# Antibody variants against a yippee-like protein

The target is Protein yippee-like, from Mesangiospermae.

Target sequence: MGRLFLINLEGDFYSCKHCRTHFALEDDVISRSFICRHGMAHLFDKVVNVTFGEKEERMMLSGLKTVVDIFCVACGSILGWRYEVVHEQNQKYKEGKFILEMFKVLGPADNLFLAVQEALAAGSDADD

Starting antibody Fv, numbered sequentially along each chain: VH: EVQLVESGGGLVQPGGSLRLSCAASGFTLGDAEMNWVRQAPGKGLEWVGQIENVVNDFTTHYAESVKGRFTISRDDSKNSLYLQMNSLKTEDTAVYYCARALASRDSIKYWGQGTTVTVSS VL: DIVMTQTPLSLSVTPGQPASISCKSSQSILGNLILLLLNWVLQKPGQSPQRLIYEVSVLASGVPDRFSGSGSGTDFTLKISRVEAEDVGVYYCMQSLVPYTFGQGTKLEIK

Every structure and outcome here reflects how a prediction model sees the interface, and none comes from an experiment.

## Heavy CDR-H2 and CDR-H3

The first round makes heavy V55L in CDR-H2, where the valine rests against target S31 and Y93. The binder bearing V55L is predicted to stick to the target worse than the running best, here the starting design. The leucine cannot be placed with confidence, so the contacts offer no explanation, though room may be limited. Valine stays.

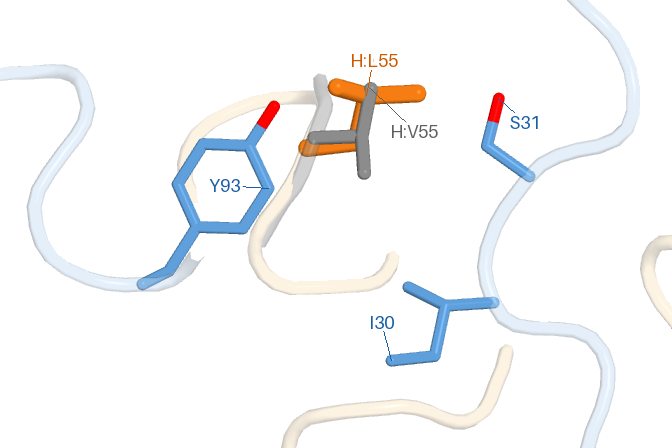
Heavy V55L near target I30, S31 and Y93, with the old side chain gray, the new one orange and target residues blue. In every panel, a dashed line is a polar contact in that particular model; the text counts only contacts that most of the models share.

Heavy R105, in CDR-H3, lies along a helical residue of the target, E26, and forms a salt bridge with it. Consider R105N, which greatly improves predicted binding and is carried forward. The asparagine hydrogen-bonds to E26. Heavy A103 settles against target V29 and I30, and light R51 pairs with target D12, while heavy L102 and S104 give up some packing. The shorter side chain probably lets the loop seat better, outweighing the lost ion pair.

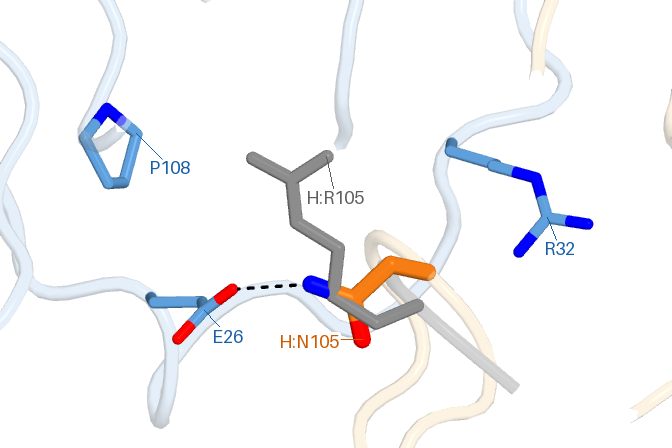
Heavy R105N with target E26, R32 and P108.

## The light loops and the base of CDR-H3

Light I34G strips a CDR-L1 side chain that has no lasting contact with the target. Its computed effect on binding is about neutral, and isoleucine is retained. Glycine makes no steady contact either. Heavy S104 and K109 rearrange their interactions around target E26 and D12, apparently at little net cost.

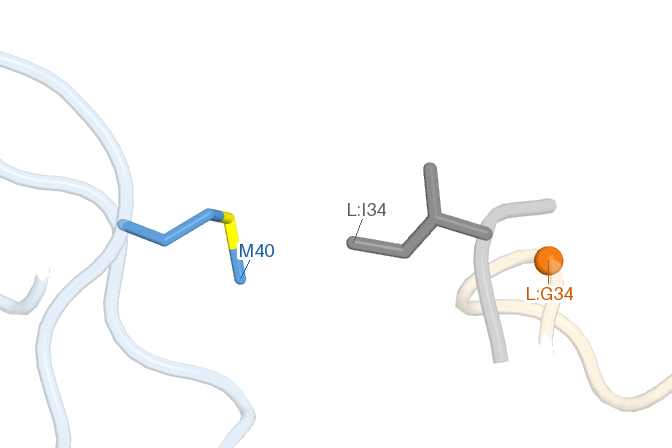
Light I34G with target M40.

Heavy K109V replaces a CDR-H3 lysine that forms salt bridges with target D12 and D27 and also leans on D27. With V109 in place, the modelled target is engaged far worse than by the running best. Valine finds no stable partner, and added packing by heavy L102 and S104 does not compensate. This acidic patch seems to need the reach and charge of the lysine, which stays.

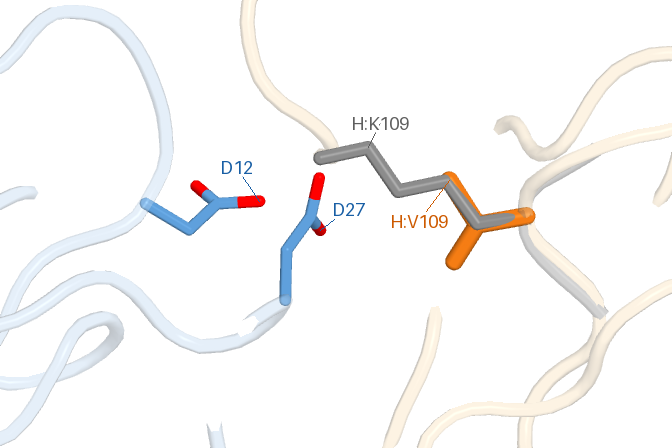
Heavy K109V with target D12 and D27.

Next door, heavy Y110D changes a tyrosine that lies against target D27 and hydrogen-bonds to it. Relative to the running best, Y110D is predicted to bind worse, and it is dropped. The aspartate puts a negative charge beside D27. Heavy R100 switches from the D27 backbone to a salt bridge with its side chain, and heavy K109 loses target D12. Repulsion and the missing tyrosine contacts are the likely costs.

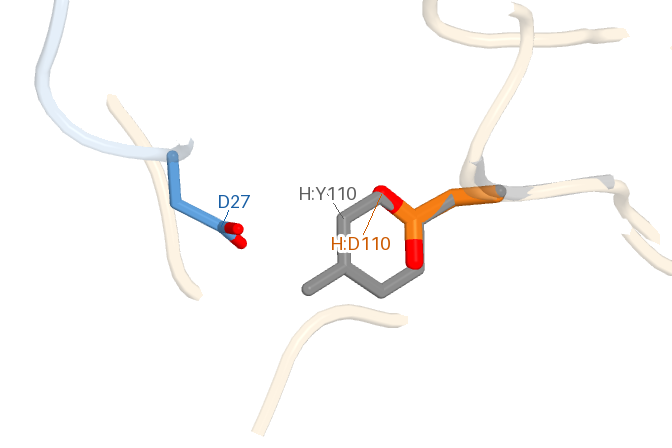
Heavy Y110D with target D27.

Light V58K alters a CDR-L2 valine that touches A109 in a target helix. Incorporating V58K is expected to boost affinity, and it joins the running best alongside heavy R105N. Lysine keeps the A109 contact, while heavy S104 regains packing against target E26 and light R51 loses a salt bridge to it. These contacts do not clearly explain the gain, although extra positive charge may suit an acidic surface.

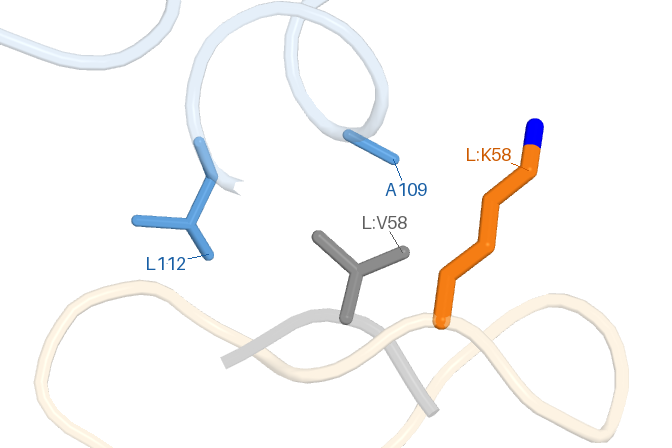
Light V58K with target A109 and L112.

## The heavy loops along target E26 to S31

Heavy V55A shortens the CDR-H2 valine that meets target S31 and Y93. The binder bearing V55A is predicted to hold the target about as well as the running best, which keeps its valine. Alanine still reaches Y93 but no longer S31. Taken with the leucine result, this suggests that the S31 contact is dispensable and that the site tolerates shrinking better than growth.

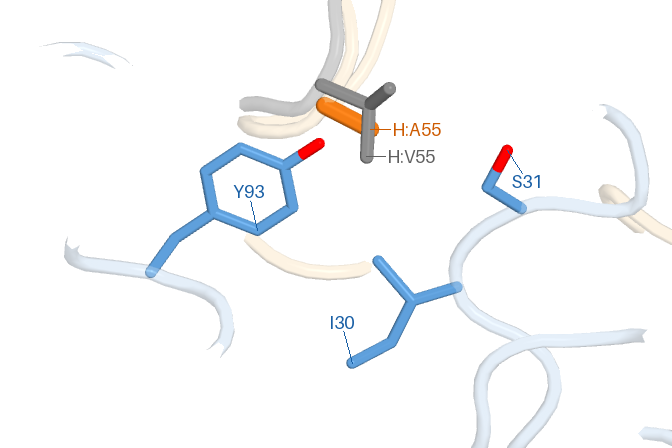
Heavy V55A with target I30, S31 and Y93.

In the same loop, heavy N53 hydrogen-bonds to the backbone of target I30. Now take N53I, which worsens modelled binding and is set aside. Isoleucine sits against I30, but its side chain cannot hydrogen-bond, and heavy V55 slips off target S31. An exposed loop backbone probably benefits more from a polar partner than from added hydrophobic surface.

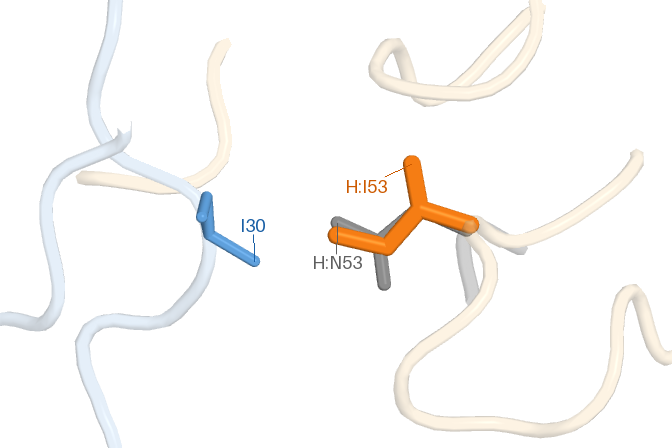
Heavy N53I with target I30.

Heavy L102R replaces a CDR-H3 leucine nestled against target E26. The predicted effect on binding is strongly negative, so leucine remains. Yet the arginine looks well connected: it touches target E26 and D27, hydrogen-bonds to both backbones and forms a salt bridge with D27. Heavy S104 loses its packing against E26, but the contacts alone do not account for so large a drop. Fitting a long, charged side chain here may strain the loop.

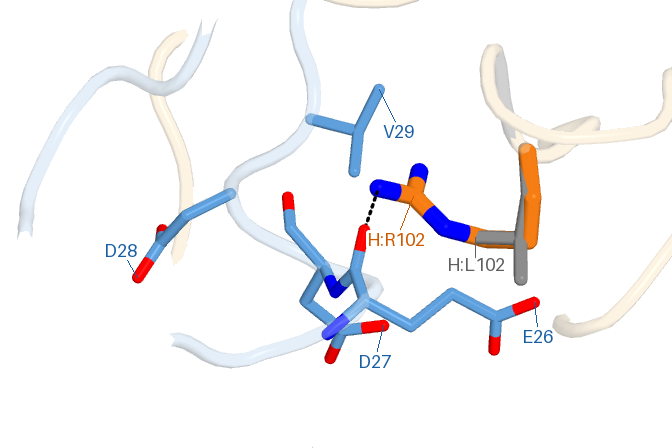
Heavy L102R with target E26, D27, D28 and V29.

Heavy D31L, in CDR-H1, changes an aspartate that now sits close to target D45. With L31 in place, the target is predicted to be engaged better than by the running best, and the mutation is carried forward. Leucine lies against target I30 and D45, with no contact changes elsewhere. It probably helps both by relieving repulsion between carboxylates and by covering the hydrophobic I30.

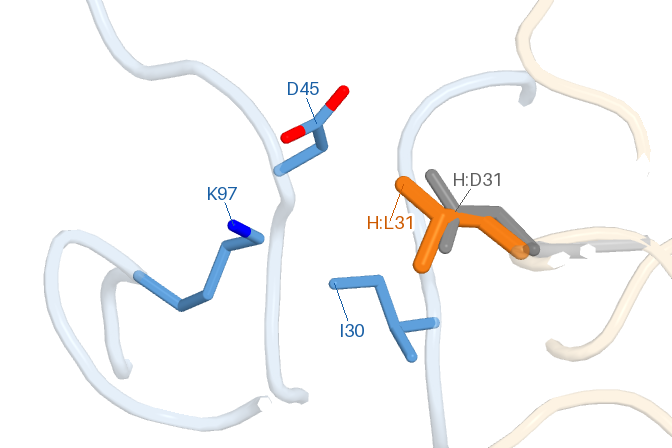
Heavy D31L with target I30, D45 and K97.

## Around target R32 and the acidic helix

Light L35A trims a CDR-L1 leucine that rests on target R32. Relative to the running best, L35A is expected to bind about the same, and leucine is kept. Alanine has no persistent target contact, while light S61 gains a hydrogen bond to target D12. Either the leucine contributes little or that new bond offsets its loss.

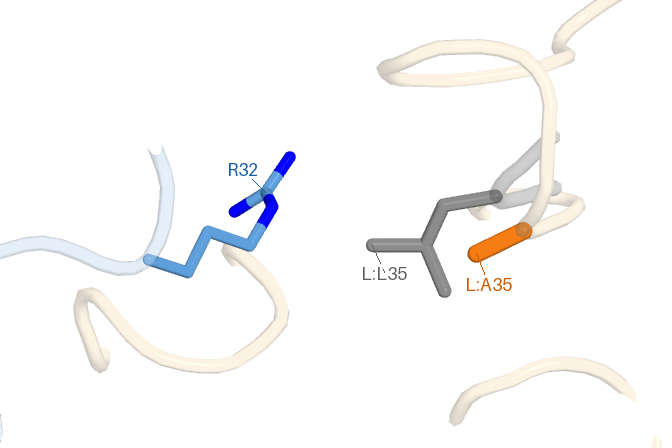
Light L35A with target R32.

Heavy A103R enlarges a CDR-H3 alanine that tucks against target V29 and I30 and hydrogen-bonds through its backbone to target R32. Incorporating A103R is predicted to reduce affinity, so alanine stays. Arginine preserves those contacts but brings its positive charge near R32, making repulsion the likeliest cause.

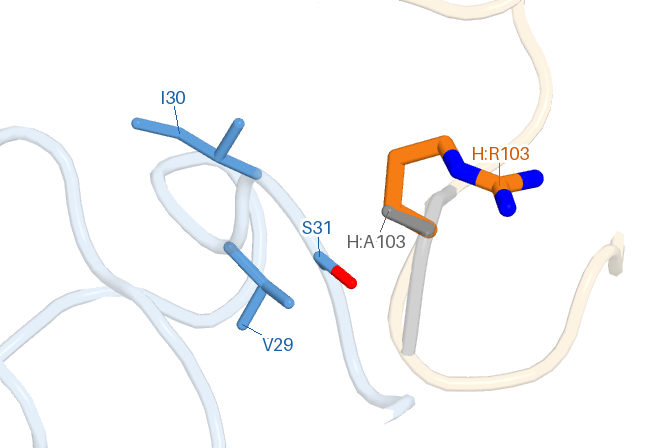
Heavy A103R with target V29, I30 and S31.

Heavy L102Y puts an aromatic ring in place of the leucine beside target E26. The binder bearing L102Y is computed to stick far worse than the running best and is not kept. Tyrosine contacts target E26 and D27 and hydrogen-bonds to D12 and D27. Since tyrosine is neutral, charge alone cannot explain this position. Excess size or the cost of burying a polar tip would fit both this result and the arginine.

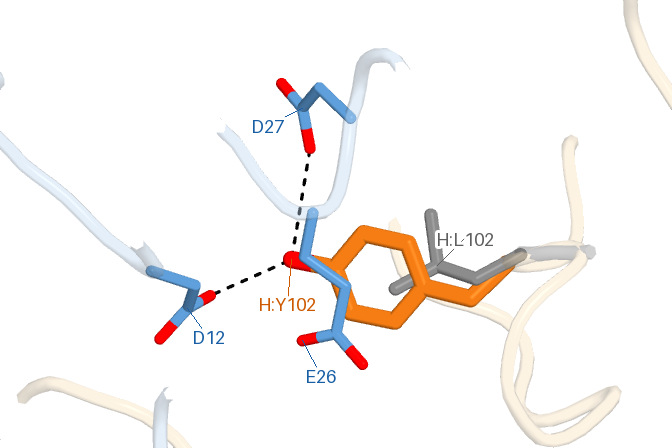
Heavy L102Y with target D12, E26 and D27.

Heavy D106, in CDR-H3, forms a salt bridge with target R32. Consider D106G, which weakens predicted binding and is left behind. Glycine only grazes R32, and the backbone hydrogen bond to that arginine shifts from heavy A103 to heavy N105. The lost charge pair probably matters, and glycine may also loosen the loop.

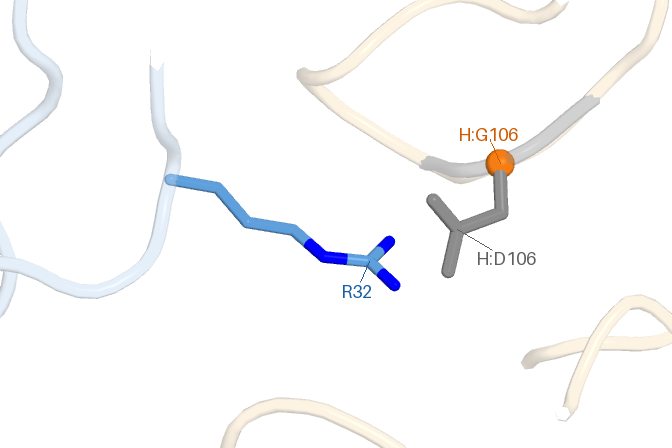
Heavy D106G with target R32.

Heavy L102K swaps the leucine against target E26 for a flexible lysine. The modelled effect on binding is strongly negative, and the running best is unchanged. Lysine lies along target E26 and D27 and pairs with D27. As with arginine, heavy K109 and light R51 gain salt bridges to E26, while heavy S104 loses packing there. All three replacements are longer and more polar than leucine, which suggests that a compact, nonpolar fit matters more here than extra bonds.

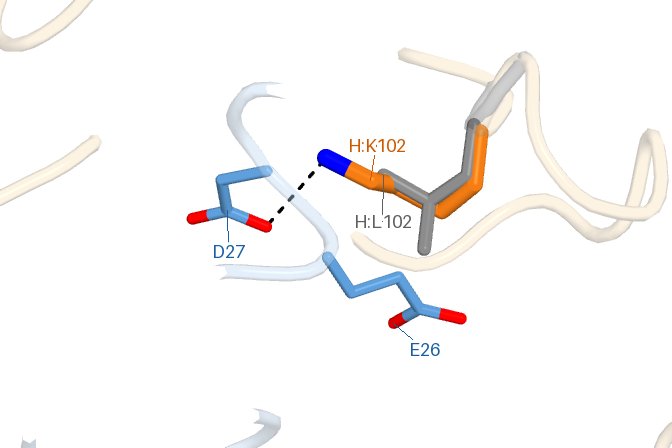
Heavy L102K with target E26 and D27.

## The whole interface

The best design carries heavy D31L, heavy R105N and light V58K. It is predicted to bind far better than the start, with a confidently modelled interface.

Final sequence: VH: EVQLVESGGGLVQPGGSLRLSCAASGFTLGLAEMNWVRQAPGKGLEWVGQIENVVNDFTTHYAESVKGRFTISRDDSKNSLYLQMNSLKTEDTAVYYCARALASNDSIKYWGQGTTVTVSS VL: DIVMTQTPLSLSVTPGQPASISCKSSQSILGNLILLLLNWVLQKPGQSPQRLIYEVSKLASGVPDRFSGSGSGTDFTLKISRVEAEDVGVYYCMQSLVPYTFGQGTKLEIK

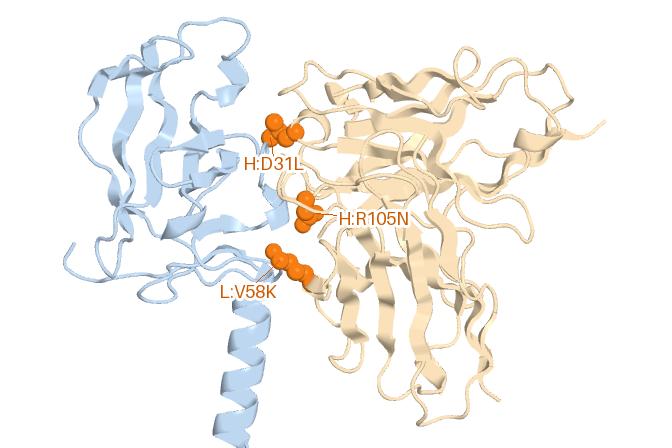
The final complex, with the target pale blue, the binder pale orange and side chains that differ from the start as orange spheres.

The predictions favor an interface carried by CDR-H3. Target D12 and D27 want the long, positive heavy K109, with heavy Y110 supporting D27, and target R32 wants the acidic heavy D106. Along target E26 to I30, compact, uncharged residues do best: leucine at heavy 102, alanine at 103 and asparagine at 105.

Around that core, the predictions prefer a hydrogen-bonding side chain at heavy 53, leucine over aspartate at heavy 31, a small hydrophobic residue at heavy 55 and lysine over valine at light 58. Light 34 and 35 each tolerate trimming. The things to avoid are acids beside target D27 or D45, a positive charge beside target R32, and long, polar side chains at heavy 102, even when they add contacts.